# A nanobody against a bacterial STAS domain-containing protein

The starting design is a nanobody that rests against a largely helical face of a bacterial STAS domain-containing protein. Every structure and outcome here is a prediction, with no measured affinity behind it.

Target: MPTIFCVLGKQGSTMSIDTLALGSEISIRNIQPLYQKLLELLHRVDELILDAGELHKVDTAGAQLLYLFALSCDKRGLKLSWQQAQPAFIAQLTRLGIRIPTLDSDFEKETLNEDNPRS

Starting design: EVQLVESGGGLVQPGGSLTLSCAASGSISSFETLAWYRQAPGKKRELVAGIRESGRTNYMDSVKGRFTISRDNAKNSVYLQMNSLRAEDTAVYYCAAFESSFNATSYWGQGTLVTVSS

Numbering runs sequentially along each chain and follows no antibody scheme. The binder's CDR3 sets Phe102 among the target's Tyr35, Leu38, Leu39, Leu42, Leu65, Leu68, Phe69 and Ser72. Target Arg76 pairs with binder Glu32, lies against Thr33 and Phe98, and hydrogen-bonds to the CDR3 backbone. The binder's Tyr37, Arg52 and Arg56 hydrogen-bond to the target's backbone.

## Step 1: R52Y

R52Y, in CDR2, scores far below the starting design. Arg52 hydrogen-bonds to the backbone of target Leu42, whereas the variant cannot be placed reliably. A rigid phenol probably cannot reproduce arginine's flexible reach.

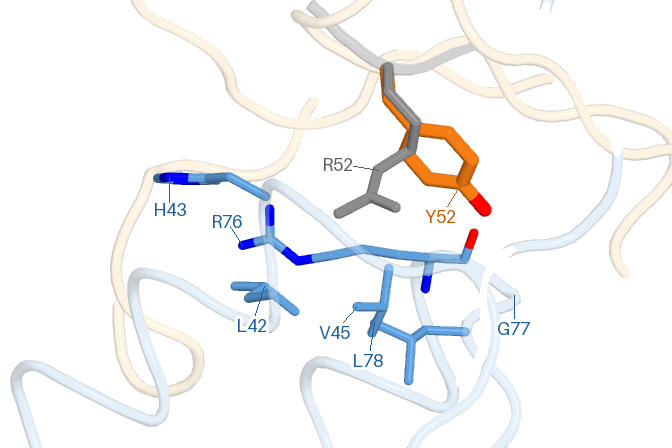
R52Y is overlaid on the earlier pose, with the old side chain gray, the new one orange, and target residues including Leu42 and Arg76 blue. The close-ups each come from a single predicted structure, whose polar contacts are dashed; the text follows the consensus of the predictions, so the two can differ.

## Step 2: N58W

N58W, also in CDR2, ranks far lower. Asn58 only grazes target Arg76 and Gly77, and with tryptophan the binding geometry becomes uncertain. The large indole may be hard to accommodate.

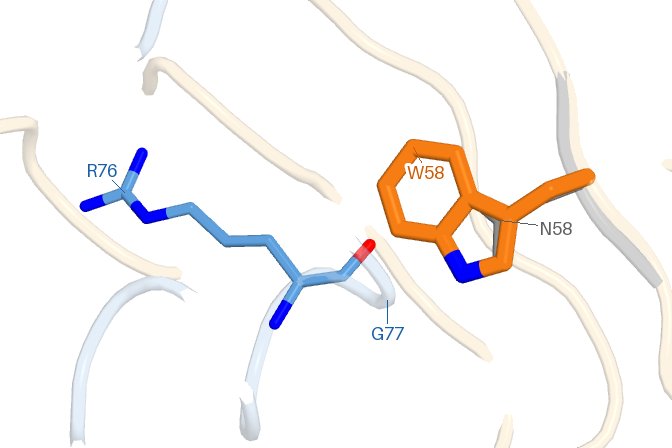
N58W is overlaid on the earlier pose beside target Arg76 and Gly77.

## Step 3: S101N

The predicted effect of S101N in CDR3 is neutral. Ser101 hydrogen-bonds through its backbone to target Arg76, while asparagine merely brushes Tyr35, Leu39 and Arg76. That bond seems dispensable here, and the start remains the working design.

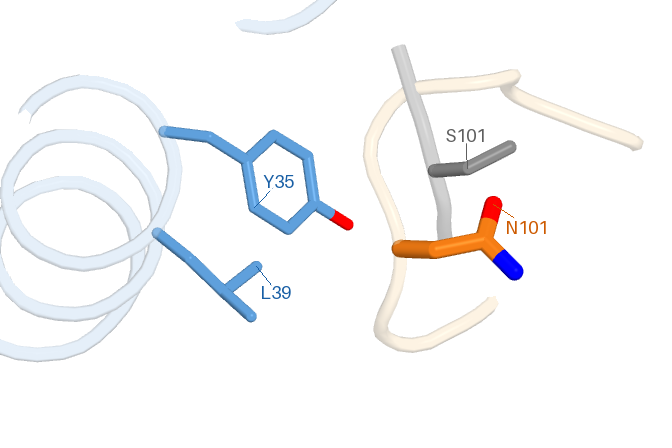
S101N appears with target Tyr35 and Leu39.

## Step 4: N58S

The calculation disfavors N58S. Asparagine's light touch on target Arg76 and Gly77 gives way to an unsettled pose. Both a larger and a smaller residue rank lower, a preference these sparse contacts do not explain.

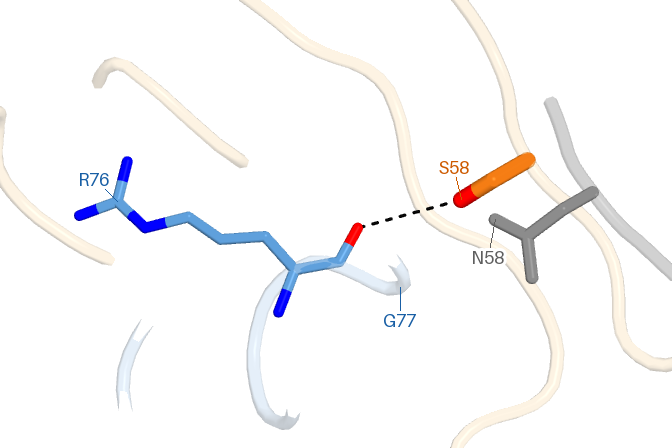
N58S is shown beside target Arg76 and Gly77.

## Step 5: R52Y+F98Q

R52Y+F98Q has a strongly negative predicted effect. Arg52 bonds to target Leu42, and Phe98 in CDR3 lies against target Lys75 and Arg76, but the variant has no dependable placement. Since R52Y alone ranks far lower, the cost of F98Q is unknown.

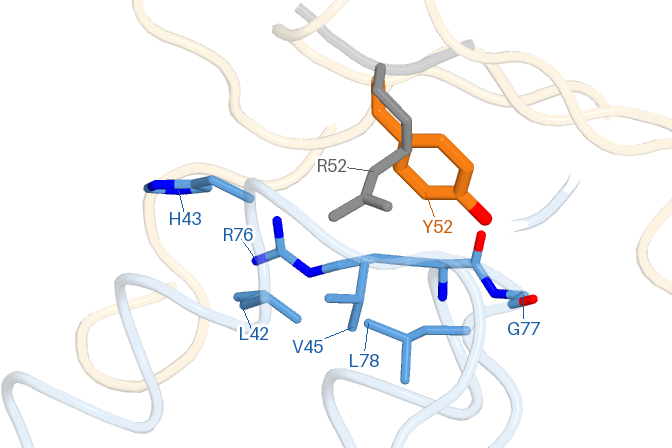
The R52Y swap is overlaid on the earlier pose near target Leu42, His43 and Arg76.

## Step 6: T33F

T33F, in CDR1, scores about level with the working design and is not kept. Like threonine, phenylalanine rests against target Arg76, although the pose shifts, perhaps making room for the ring.

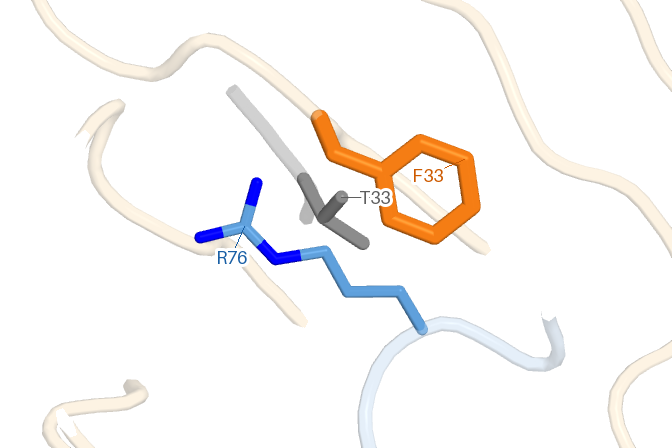
T33F appears with target Arg76.

## Step 7: R56Q

R56Q, in CDR2, is heavily disfavored by the calculation. Arg56 hydrogen-bonds to the backbone of target Arg44 and forms a salt bridge with Asp46 in the adjoining loop. With the shorter, neutral glutamine no clear pose emerges, suggesting that charge and reach help locate the binder.

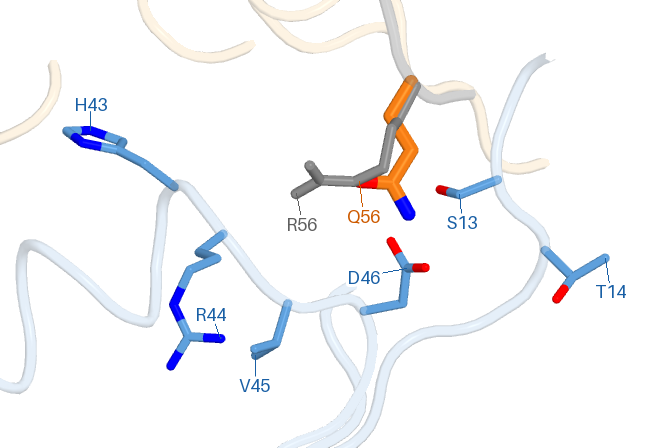
R56Q is overlaid on the earlier pose near target Arg44, Val45 and Asp46.

## Step 8: T33L

T33L ranks lower. Threonine leans on target Arg76, while the leucine variant's position is uncertain. Size alone is an unlikely cause, because phenylalanine is tolerated; leucine's branched shape may fit less well than a flat ring.

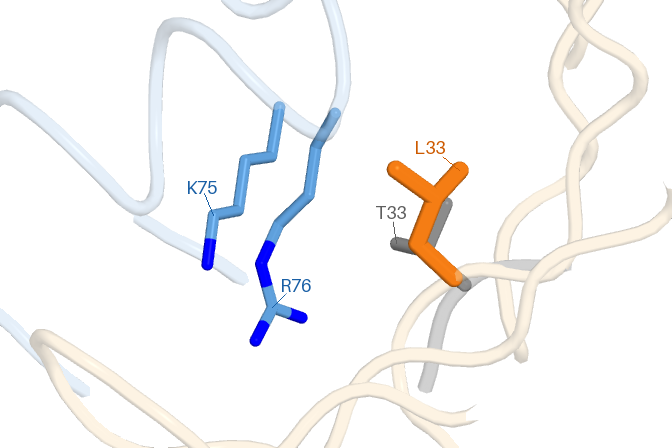
T33L is overlaid on the earlier pose beside target Lys75 and Arg76.

## Step 9: E32Q+R52T

E32Q+R52T scores far below the working design, which is still the start. Glu32 in CDR1 touches target His43 and forms a salt bridge with Arg76, while Arg52 bonds to target Leu42. The swaps remove both charges and leave no trustworthy pose, but their separate costs are unknown.

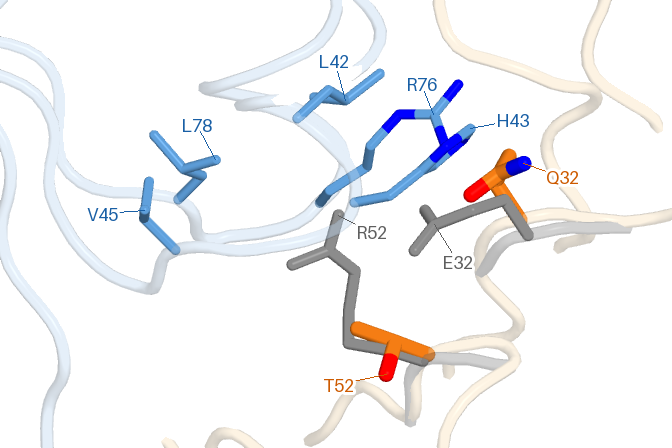
E32Q+R52T is overlaid on the earlier pose near target Leu42, His43 and Arg76.

## Step 10: N103P

N103P, in CDR3, ranks far higher and becomes the working design. Asn103 has no lasting target contact, whereas proline lies against target Leu68. The pose shifts, and the backbone of binder Phe102 gains a hydrogen bond to target Tyr35. Proline plausibly both adds nonpolar surface and stiffens the loop in a useful shape.

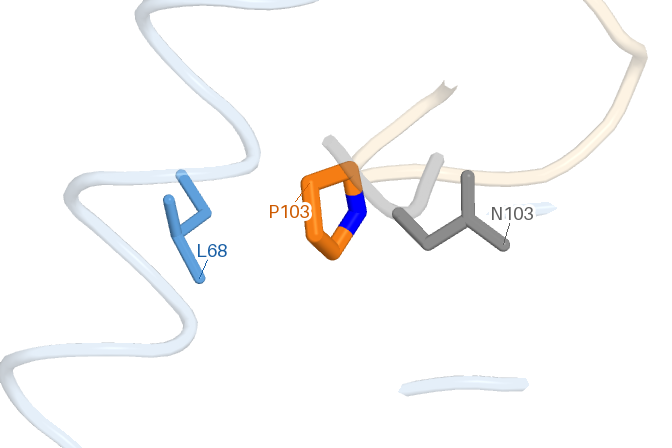
N103P is shown with target Leu68.

## Step 11: F102L

For F102L the predicted effect is strongly negative. Leucine keeps the backbone bond to target Tyr35 but loses packing against Leu38, Leu65, Leu68 and Ser72. The working design's hydrogen bonds from Thr33 to target Arg76 and from Ser100 to target His43 also disappear. The smaller side chain apparently underfills this hydrophobic patch.

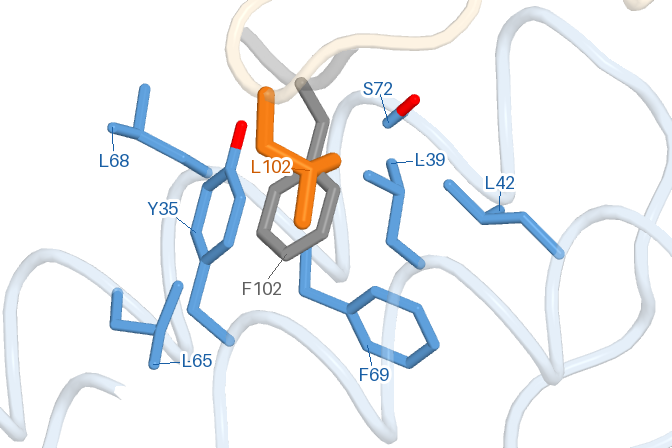
F102L appears among target residues including Tyr35, Leu65, Leu68 and Phe69.

## Step 12: S106D

The calculation favors S106D, in CDR3, and it joins the working design. Serine scarcely reaches target Lys75, whereas aspartate forms a salt bridge with it in a shifted pose. Charge complementarity is the likely benefit.

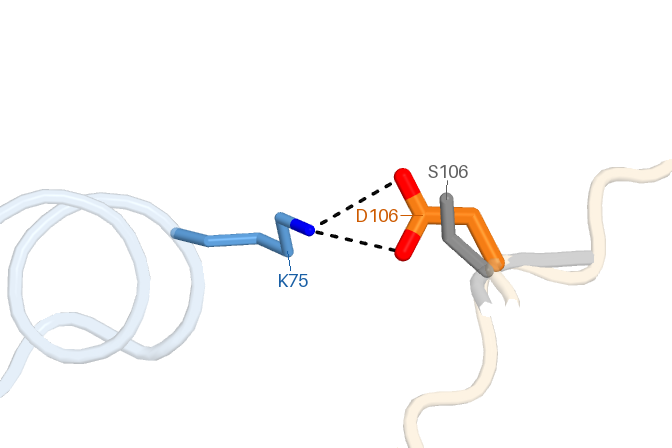
S106D is shown with target Lys75.

## Step 13: S101D

S101D leaves the ranking essentially unchanged and is not kept. The backbone bond to target Arg76 persists, while binder Lys64 comes near the like-charged target Lys79. As with S101N, the choice of small polar side chain seems to matter little.

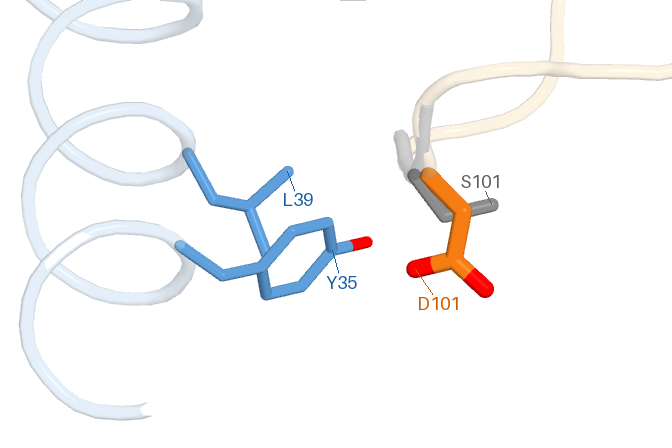
S101D appears with target Tyr35 and Leu39.

## Step 14: F102I

F102I scores below the working design. Isoleucine retains the backbone bond to target Tyr35 but no longer reaches Leu65 or Ser72. Binder Thr33 and Ser101 lose their hydrogen bonds to target Arg76, as does Ser100 to target His43. Both aliphatic swaps suggest that the aromatic ring also helps seat neighboring residues.

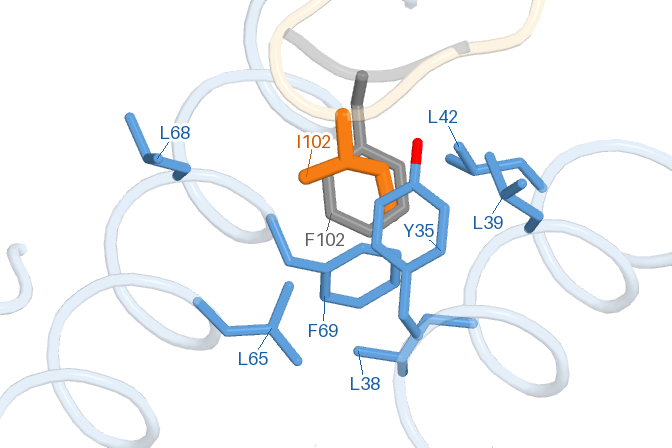
F102I appears among target residues including Tyr35, Leu38, Leu65 and Phe69.

## Step 15: E99I+A104G

E99I+A104G, a pair of CDR3 swaps, scores above the working design and replaces it. Position 99 keeps its backbone bond to target Arg76. Ala104 skims target Lys75 and Arg76, and glycine skims only Lys75. These similar contacts do not explain the gain, and neither swap can be credited alone.

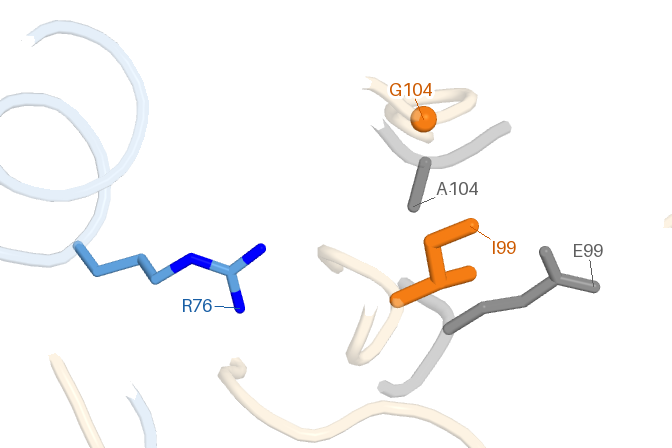
E99I+A104G is shown with target Arg76.

## Step 16: T33S

T33S ranks far lower and is not kept. Serine still touches target Arg76 but loses threonine's hydrogen bond to it. The pose shifts, bringing binder Arg56 to rest against target Asp46. Threonine's methyl may orient its hydroxyl in this working design, although phenylalanine is tolerated without any hydroxyl in the starting one.

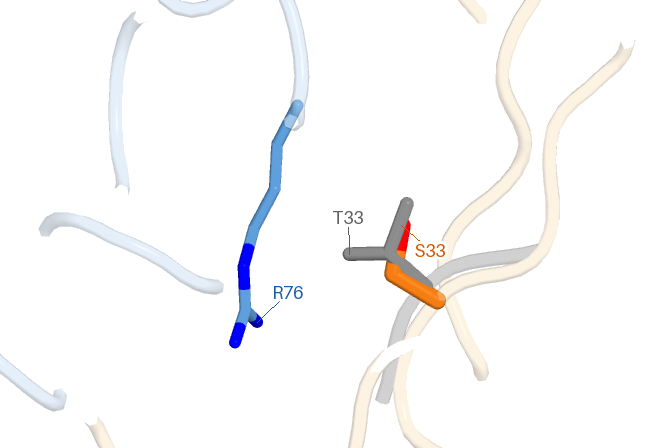
T33S is shown beside target Arg76, with the old binder overlaid on the new pose.

## The resulting design

The best-ranked design carries E99I+N103P+A104G+S106D. It scores far above the start, and its interface is predicted with confidence.

Final design: EVQLVESGGGLVQPGGSLTLSCAASGSISSFETLAWYRQAPGKKRELVAGIRESGRTNYMDSVKGRFTISRDNAKNSVYLQMNSLRAEDTAVYYCAAFISSFPGTDYWGQGTLVTVSS

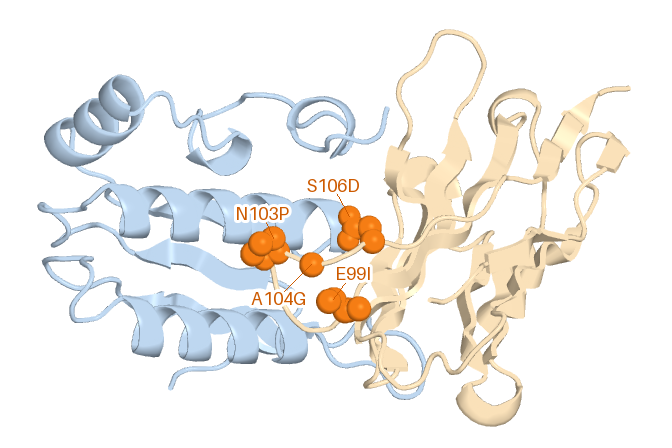
The final complex shows the target in pale blue, the binder in pale orange, and side chains that differ from the start as orange spheres.

## What this target wants from a binder

The predictions favor phenylalanine at binder position 102, spanning the target's hydrophobic helical patch, with Pro103 beside it against target Leu68. They also favor complementary charges: Glu32 facing target Arg76, Asp106 facing target Lys75, and Arg56 facing target Asp46. The long arginines at binder positions 52 and 56 supply hydrogen bonds to the target's backbone, while Thr33, Phe98 and the CDR3 backbone surround target Arg76.

Binder position 101 tolerates asparagine or aspartate, and Ile99 and Gly104 are supported only as a pair. The calculations argue against leucine or isoleucine at 102, replacing either of these CDR2 arginines, serine or leucine at 33, and tryptophan or serine at 58, however slight that position's contacts look.